# A minibinder for a bacterial TfoX N-terminal domain-containing protein

Target sequence: MAGRTVTVMAVSNDYRDFVLELLAPLGQVSARRMFGGVGIYANGLFFALIADDVLYLKGDEDLKVAFEAVGSQAFAPFEDGKTMAYWTAPAEALDDQDLLLDWARKSLAVAARKQKPSPKGRGRGPR

Starting binder sequence: MERERELRERLIRAADRVLREFPDVKPLRSIVEELKRRLRSVPIRNLMAAFDRIDRRVRRETKNPELKRAFFIRIFEPNASEYERLYREAQQ

In silico complex, binder last:
Amino acid sequence: MAGRTVTVMAVSNDYRDFVLELLAPLGQVSARRMFGGVGIYANGLFFALIADDVLYLKGDEDLKVAFEAVGSQAFAPFEDGKTMAYWTAPAEALDDQDLLLDWARKSLAVAARKQKPSPKGRGRGPR
Amino acid sequence: MERERELRERLIRAADRVLREFPDVKPLRSIVEELKRRLRSVPIRNLMAAFDRIDRRVRRETKNPELKRAFFIRIFEPNASEYERLYREAQQ
């Protein structure tokens, strides 16, 4: 009886492709669809996700304040209301690519700080 | 390699946590044991296929709409950047 009851986290191809197009200037932007949701990477860093055709951006304690000041809401994927460290992209940002990219770069910075050190060899100097 | 082994260990621990989080989903133990077997044995390049197979089982065998979210949020998301890095290295 169970097989027809699960439609959670569905993400349309059109919405995913729209979001990826807007984010493309960030670099090598890609997506992976898994368990009905979509994870979004820039340059190998997971910093955003789409669930139920809503874009969520990764945050931390500082970025939470900024998100909530513009009306963004924390991602609550479970019925118990527990939230994750992702916030809805600000509503006006989906109509303003430069604004979206400004927010996304902040989320990427959060993702980079949380990543374990990578054995890349050479340092990255300020070039 | 140590990074790959650490990734697999984290994924396995996360799968056990999901099993504990959903004690009333009867087929879940079997599903998690399959995931863990694949996490121990398949090459890194095939891990996404292993997750896809588990996604299909969860969709077909369970009625808990939060379970797919738990696999995405508890297992995949915390490890997603490291998996992507190791996957790209294996393609060389």

Nothing here is measured in a laboratory: the structures and the effects on binding are all computed predictions.

## Binder helices 3 and 4 and the target's loops

The first candidate, p.Arg69Glu/p.Ile73Met, is predicted to impair binding relative to the template, meaning the best design so far, here the starting binder. In helix 4, binder Arg69 lies against target Met9, Pro77 and Phe78 and hydrogen-bonds to the Pro77 backbone, whereas Glu69 keeps only Phe78. Binder Ile73 touches target Phe75, Pro77, Phe78 and Met84, whereas Met73 keeps only Met84. The pose also shifts. Glutamate cannot replace arginine as a hydrogen-bond donor, which may contribute, and neither change is kept.

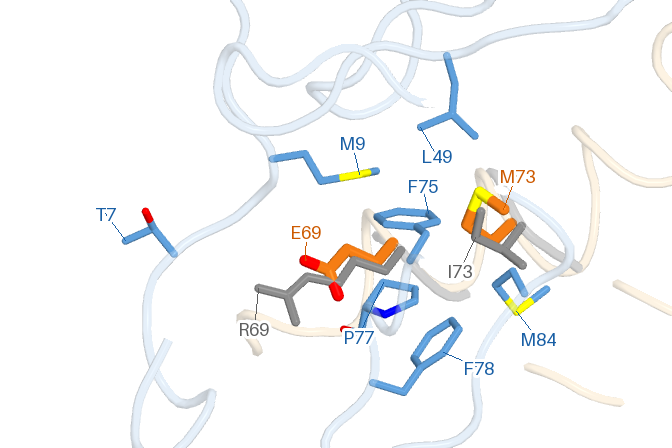
The changes p.Arg69Glu/p.Ile73Met, with old side chains in gray, new ones in orange, and target residues including Pro77, Phe78 and Met84 in blue. Here and below, any dashes link polar atoms that lie close in one sampled model; the text goes by what most predictions agree on, which may be fewer bonds.

The p.Arg60Leu/p.Lys63Ala candidate, set against the template, is modelled as a roughly equivalent binder. Neither position, one in helix 3 and one in the following loop, makes lasting contact with the target before or after, which probably explains why both charges are dispensable. The template stands.

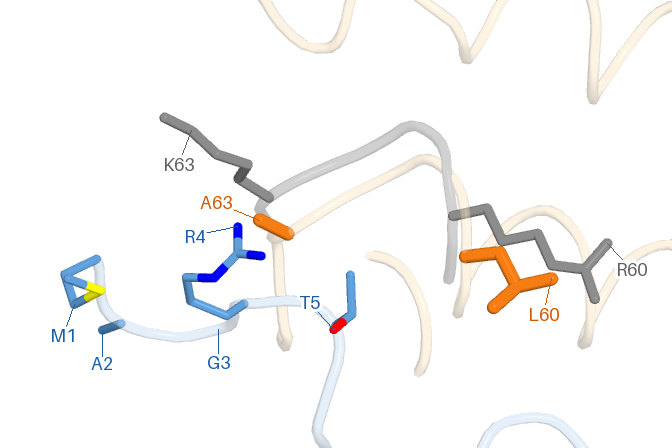
The changes p.Arg60Leu/p.Lys63Ala, with target Met1 through Thr5.

The binder is next changed by p.Arg59Gln/p.Lys63His/p.Phe71Val, and the predicted result is severe impairment. Positions 59 and 63 stay clear of the target, while Val71, like the larger Phe71, touches target Phe35. The binder shifts, making some new contacts but losing hydrogen bonds from its Asp55 and Glu66 to the backbones of target Phe35 and Glu79. The lost ring may have helped seat helix 4, though its effect is not isolated. The candidate is dropped.

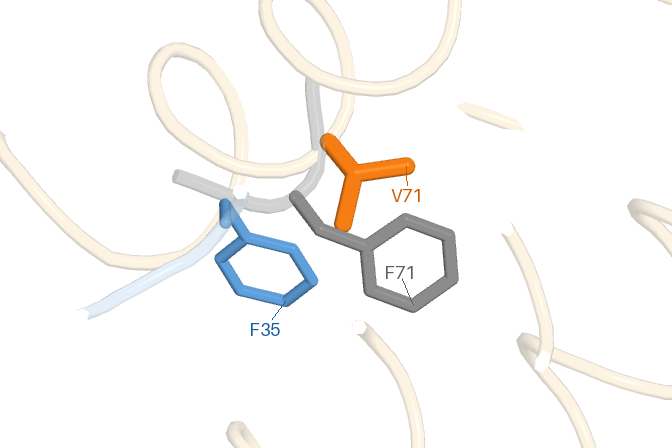
The change p.Phe71Val, with target Phe35.

With p.Ala14Leu/p.Ala49Asp/p.Ile73Glu, the binder is predicted to hold the target more tightly, and this becomes the template. Positions 14 and 49 make no persistent target contact, and Glu73 retains only target Met84 among isoleucine's partners. In the altered pose, binder Asp52 takes over from Asp55 in bonding to the target Phe35 backbone, while binder Pro65 and Lys68 meet target Asp80 and Phe78, respectively. The gain may come from this reseating, but no single change can be credited.

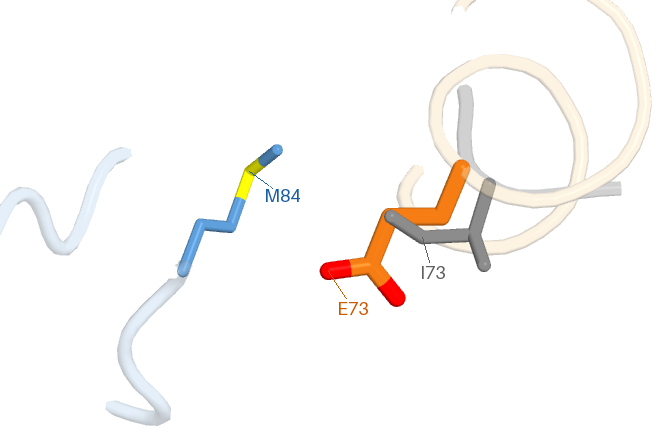
The change p.Ile73Glu beside target Met84, with the old binder laid onto the new pose.

For p.Phe72Trp/p.Glu73Tyr, the computed effect on binding is strongly unfavorable. Binder Phe72 sits among target Met34, Phe35, Phe46 and Met84, a hydrophobic cluster suited to an aromatic ring. Trp72 keeps these partners and adds target Leu49 and Tyr86, while Tyr73 still touches target Met84. The contacts do not explain the decline, although two enlarged neighbors might crowd each other. Both changes are discarded.

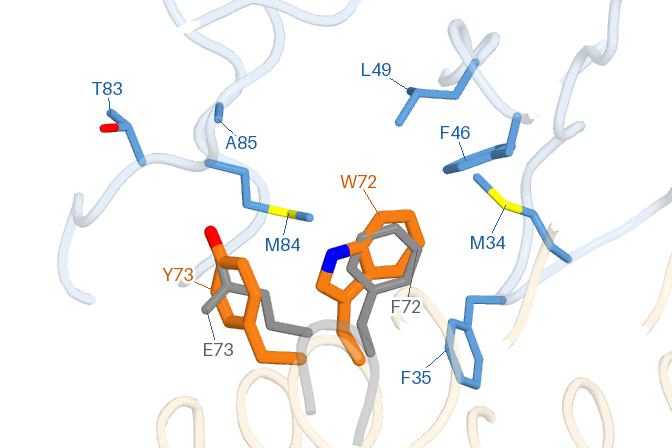
The changes p.Phe72Trp/p.Glu73Tyr, with target Met34, Phe35, Phe46, Leu49 and Met84.

The pair p.Met48Ser/p.Lys68Gln is predicted to be favorable for binding and enters the template. In helix 3, Met48 rests on target Met34, whereas the small, polar Ser48 lies by target Arg32. Gln68 stays against target Phe78 but gives up lysine's salt bridge to target Glu79. Binder Asp52 gains a hydrogen bond to the target Gly36 backbone, and binder Phe72 reaches target Tyr86. A smaller residue 48 may let helix 3 settle against the target, though the two changes are not separated.

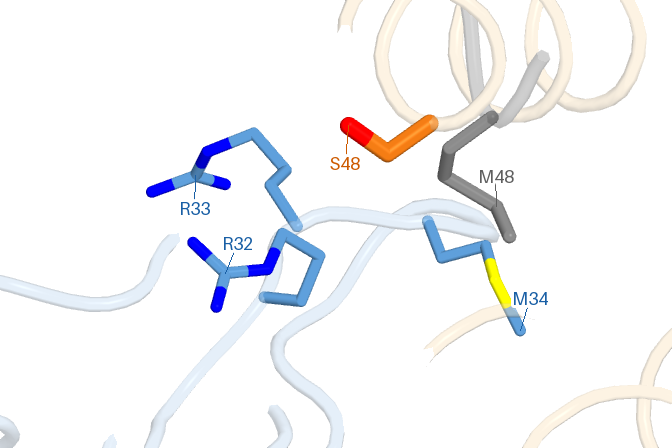
The change p.Met48Ser, with target Arg32, Arg33 and Met34.

## Binder helix 5 and the target's strands

The candidate p.Arg3Thr/p.Ala80Val/p.Tyr83Asp is expected to impair binding greatly. Position 3 is outside the interface. Binder Ala80 fits against target Tyr41 and Phe46, whereas Val80 meets target Met34 and Phe46. Asp83 trades tyrosine's contact with target Met34 for a salt bridge to target Arg32. Farther along, binder Glu84 loses its hydrogen bond to target Ser30, so the branched valine may be displacing helix 5. The template is retained.

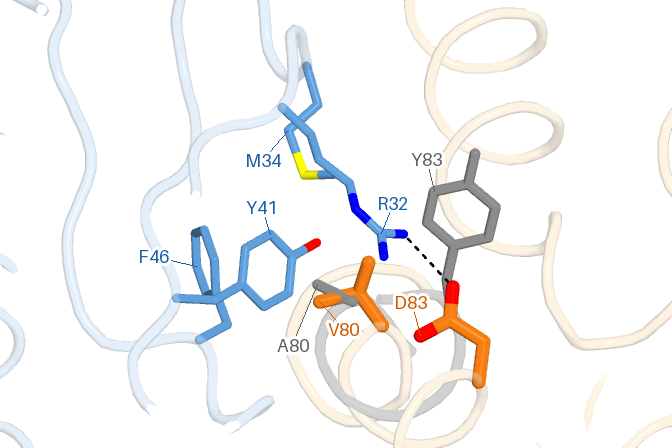
The changes p.Ala80Val/p.Tyr83Asp, with target Arg32, Met34, Tyr41 and Phe46.

Compared with the template, p.Gln68Met/p.Tyr87Ala is a weaker predicted binder and is set aside. Met68 touches target Phe78 as glutamine does, but Ala87 scarcely reaches target Arg32, against which Tyr87 lies. Aromatic rings pair well with arginine's flat, charged end, so losing this one is a plausible cost, even though binder Tyr83 now meets that arginine.

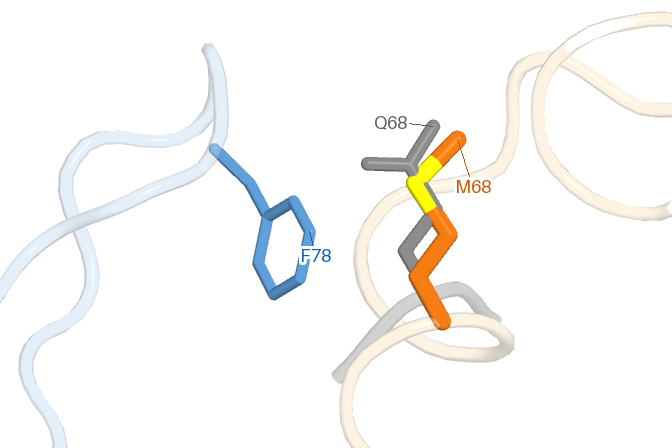
The change p.Gln68Met, with target Phe78.

The binder then receives p.Asp55Asn/p.Gln68Arg/p.Ser81Asn, with essentially no net effect on computed binding. Asn55 stays on target Phe35 but lacks aspartate's hydrogen bond to the target Gly36 backbone. Arg68 keeps target Phe78 and adds a salt bridge to target Glu79. Asn81, like serine, touches target Leu45 and bonds to the target Phe46 backbone. Gains and losses may cancel, and the template is unchanged.

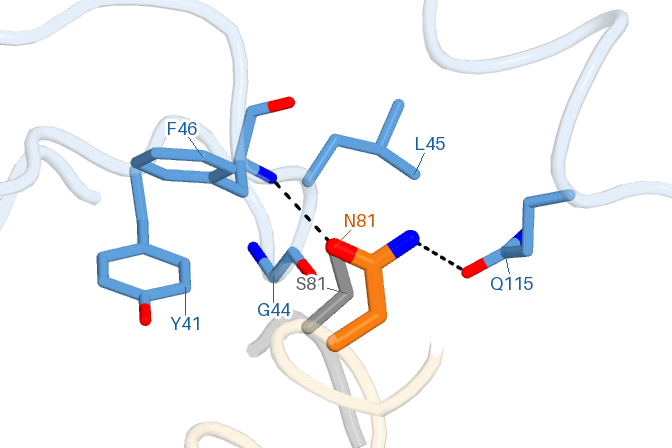
The change p.Ser81Asn, with target Tyr41, Leu45 and Phe46.

With p.Leu11Met/p.Arg88Gln, modelled binding is tighter, and both changes are carried forward. Binder Arg88 touches and hydrogen-bonds to target Gln28, whereas the shorter, neutral Gln88 bonds to Ser30 on a target strand. Binder Ser48 also gains a bond to the target Arg33 backbone. The amide may suit this polar edge better, although position 11, which has no regular target contact, could act through the binder's own fold.

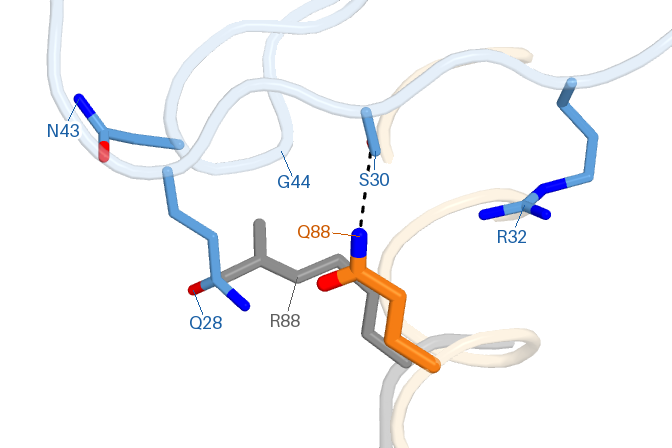
The change p.Arg88Gln, with target Gln28, Ser30 and Arg32.

For p.Tyr83Met/p.Arg85Gln, the predicted effect is close to null. Met83 loses tyrosine's contact with target Arg32. Gln85 preserves arginine's hydrogen bond to the target Gly44 backbone and adds one to target Gln115, while binder Gln88 lets go of target Ser30. Neither the ring at 83 nor the charge at 85 seems essential, but the candidate is not adopted.

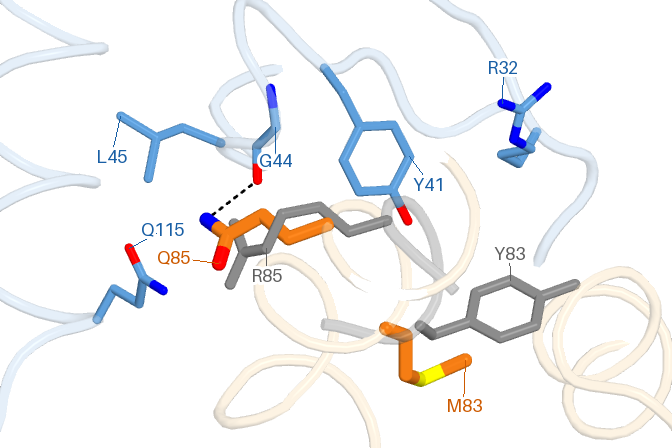
The changes p.Tyr83Met/p.Arg85Gln, with target Arg32, Gly44 and Gln115.

## The hydrophobic center and its rim

The pair p.Phe71Met/p.Glu73Phe is computed to be highly unfavorable for binding. Met71 rests on target Phe35, which Phe71 now only grazes. Phe73 extends beyond target Met84 to Met9, Leu49, Phe75, Pro77 and Phe78. The pose shifts, breaking the bond from binder Asp52 to the target Phe35 backbone and parting binder Pro65 and Gln68 from target Asp80 and Phe78. Both candidates with an aromatic residue 73 fare badly, suggesting that a ring here conflicts with the template's seating. The template stays.

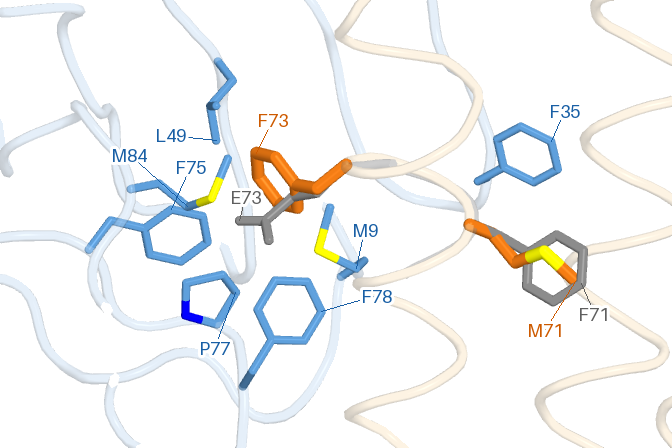
The changes p.Phe71Met/p.Glu73Phe beside target Phe35, Phe75, Phe78 and Met84, with the old binder laid onto the new pose.

The candidate p.Glu77Gln/p.Arg85Met/p.Tyr87His is predicted to weaken binding sharply and is dropped. Gln77 keeps glutamate's contact with target Phe46 and its hydrogen bond to target Tyr86, but loses the salt bridge to target Lys58. Met85 cannot donate arginine's hydrogen bond to target Gly44, while His87 remains against target Arg32. Losing polar links on two helices at once may be the cost, and the salt bridge alone cannot be blamed.

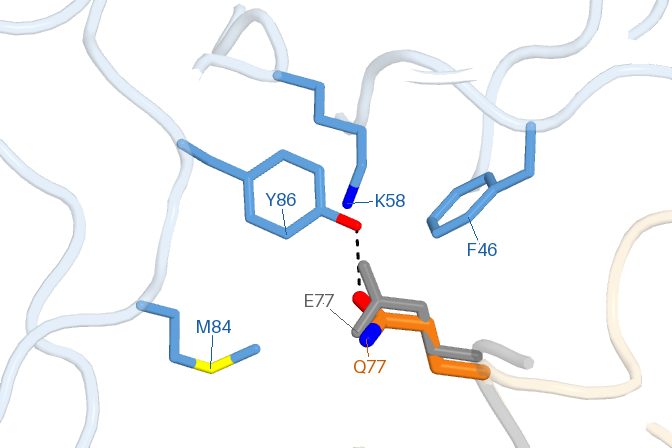
The change p.Glu77Gln, with target Phe46, Lys58 and Tyr86.

Set against the template, p.Pro65His/p.Phe72Ile is modelled as a much weaker binder. His65 keeps proline's contact with target Asp80 and adds target Glu79. Ile72 retains target Phe35 and Met84 and picks up Phe78, but no longer reaches Met34 or Phe46. A short, branched side chain probably spans this cluster less well than a ring, though His65 may share the blame. Neither change is kept.

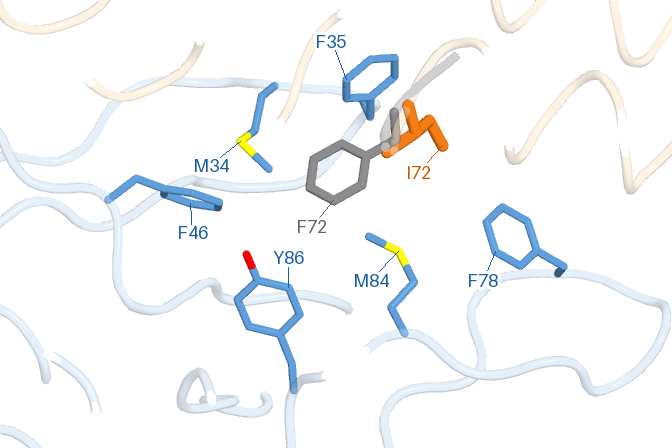
The change p.Phe72Ile, with target Met34, Phe35, Phe46, Phe78 and Met84.

The binder is changed by p.Phe51Ile/p.Gln68Met/p.Tyr87Ile, and a large predicted impairment follows. Met68 and Ile87 keep their positions' partners, target Phe78 and Arg32, but Ile51 loses phenylalanine's contact with target Phe35. The hydrogen bonds from binder Ser48 and Asp52 to the backbones of target Arg33 and Phe35 also disappear. Phe51 may therefore brace helix 3 against this loop, although an earlier candidate altered only at 68 and 87 is also weaker in prediction. The template stands.

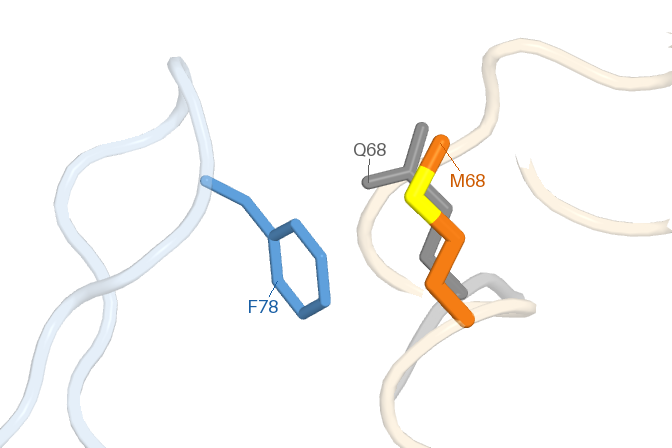
The change p.Gln68Met, with target Phe78.

With p.Pro65Gln/p.Gln68Asp, the binder is expected to hold the target less tightly, and the pair is discarded. Where Pro65 rests on target Asp80, Gln65 touches target Phe78 and Glu79 and bonds to the backbones of Glu79 and Asp80. Asp68 remains on target Phe78. These contacts do not account for the loss; possible causes are a negative charge near an acidic target loop and the removal of proline's rigidity.

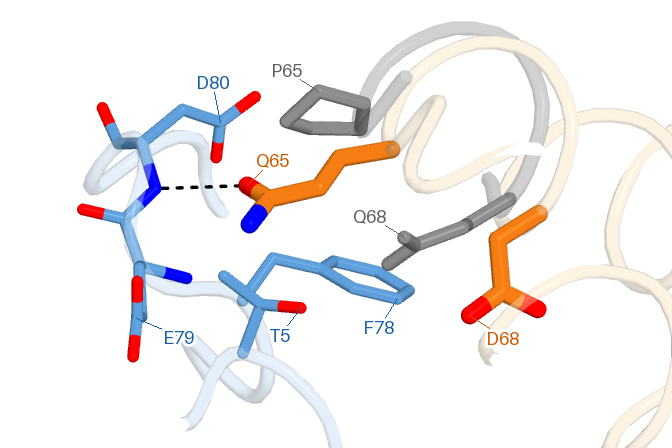
The changes p.Pro65Gln/p.Gln68Asp, with target Phe78, Glu79 and Asp80.

For p.Asp55Asn/p.Glu73Lys, the computed effect on binding is negligible, so the template remains. Asn55 keeps the contact with target Phe35, and Lys73 keeps that with target Met84. Tolerance of a charge reversal suggests that position 73 suits a flexible, polar side chain of either sign.

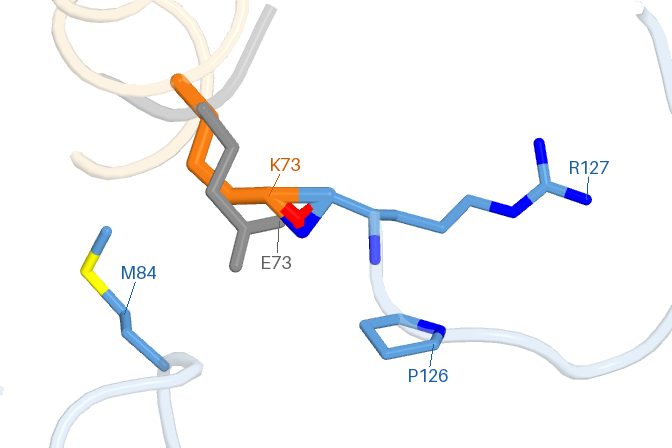
The change p.Glu73Lys, with target Met84, Pro126 and Arg127.

The pair p.Phe72Trp/p.Glu77Ile is predicted to be about neutral for binding and is not adopted. Trp72 keeps target Phe35 and Met84 but exchanges Met34 and Phe46 for Phe75, Pro77 and Phe78. Ile77 gives up glutamate's polar links to target Lys58 and Tyr86 and lies against target Phe35 and Phe46, so new hydrophobic contact may compensate. Because Trp72 is tolerated here, its earlier poor showing may reflect Tyr73 or that particular combination.

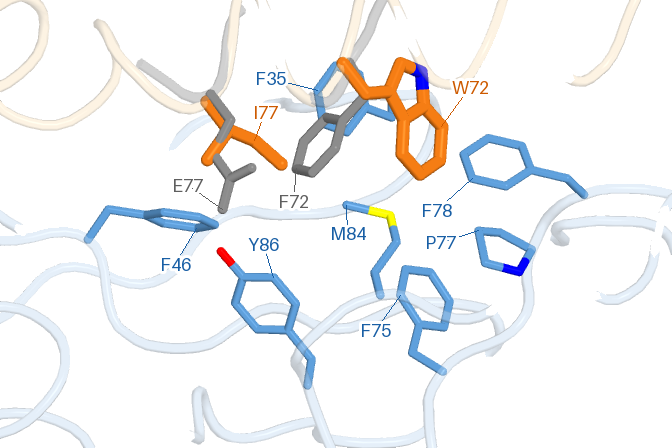
The changes p.Phe72Trp/p.Glu77Ile, with target Phe35, Phe46, Phe78, Met84 and Tyr86.

## The interface as a whole

The best design is the template carrying p.Leu11Met/p.Ala14Leu/p.Met48Ser/p.Ala49Asp/p.Lys68Gln/p.Ile73Glu/p.Arg88Gln. It is predicted to bind far better than the starting binder, and its interface is modelled with confidence.

Final binder sequence: MERERELRERMIRLADRVLREFPDVKPLRSIVEELKRRLRSVPIRNLSDAFDRIDRRVRRETKNPELQRAFFERIFEPNASEYERLYQEAQQ

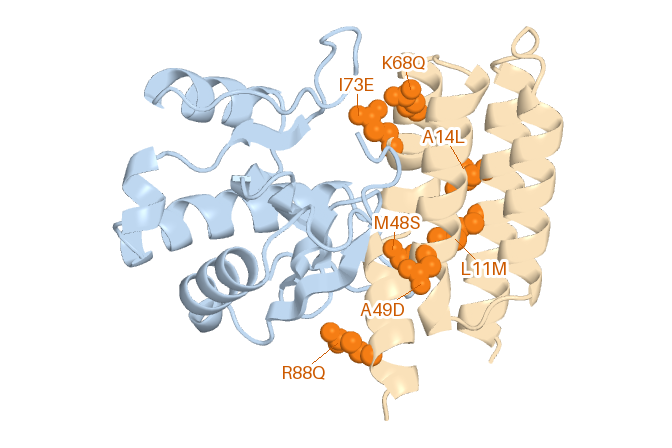
The final complex, with the target in pale blue, the binder in pale orange, and side chains that differ from the start as orange spheres.

The predictions favor an aromatic center, with binder Phe51, Phe72 and Phe76 gathered around target Phe35, and Phe72 also reaching target Met34, Phe46 and Met84. Beside it, they favor short polar side chains, binder Ser48 and Asp52, that bond to the target backbone between Arg33 and Gly36. Along helix 4, the preferred arrangement places Pro65 by target Asp80, Gln68 and Arg69 against target Phe78, and a flexible polar residue 73 by target Met84. Binder Glu77 links to target Lys58 and Tyr86, though isoleucine serves about as well alongside Trp72.

On helix 5, the favored pattern is a small residue 80 against target Phe46, hydrogen-bond donors at 81 and 85 for the backbones of target Phe46 and Gly44, Glu84 and Tyr87 against target Arg32, and Gln88 reaching target Ser30.

The predictions argue against rings at binder position 73, isoleucine at 51 or 72, valine at 71 or 80, acidic residues at 68 or 69, and replacement of Tyr87. Each of these cautions is inferred from changes made in combination. Added contacts alone do not reliably improve predicted binding, and several of the largest declines come when helix 3 loses its hydrogen bond to the target Phe35 backbone.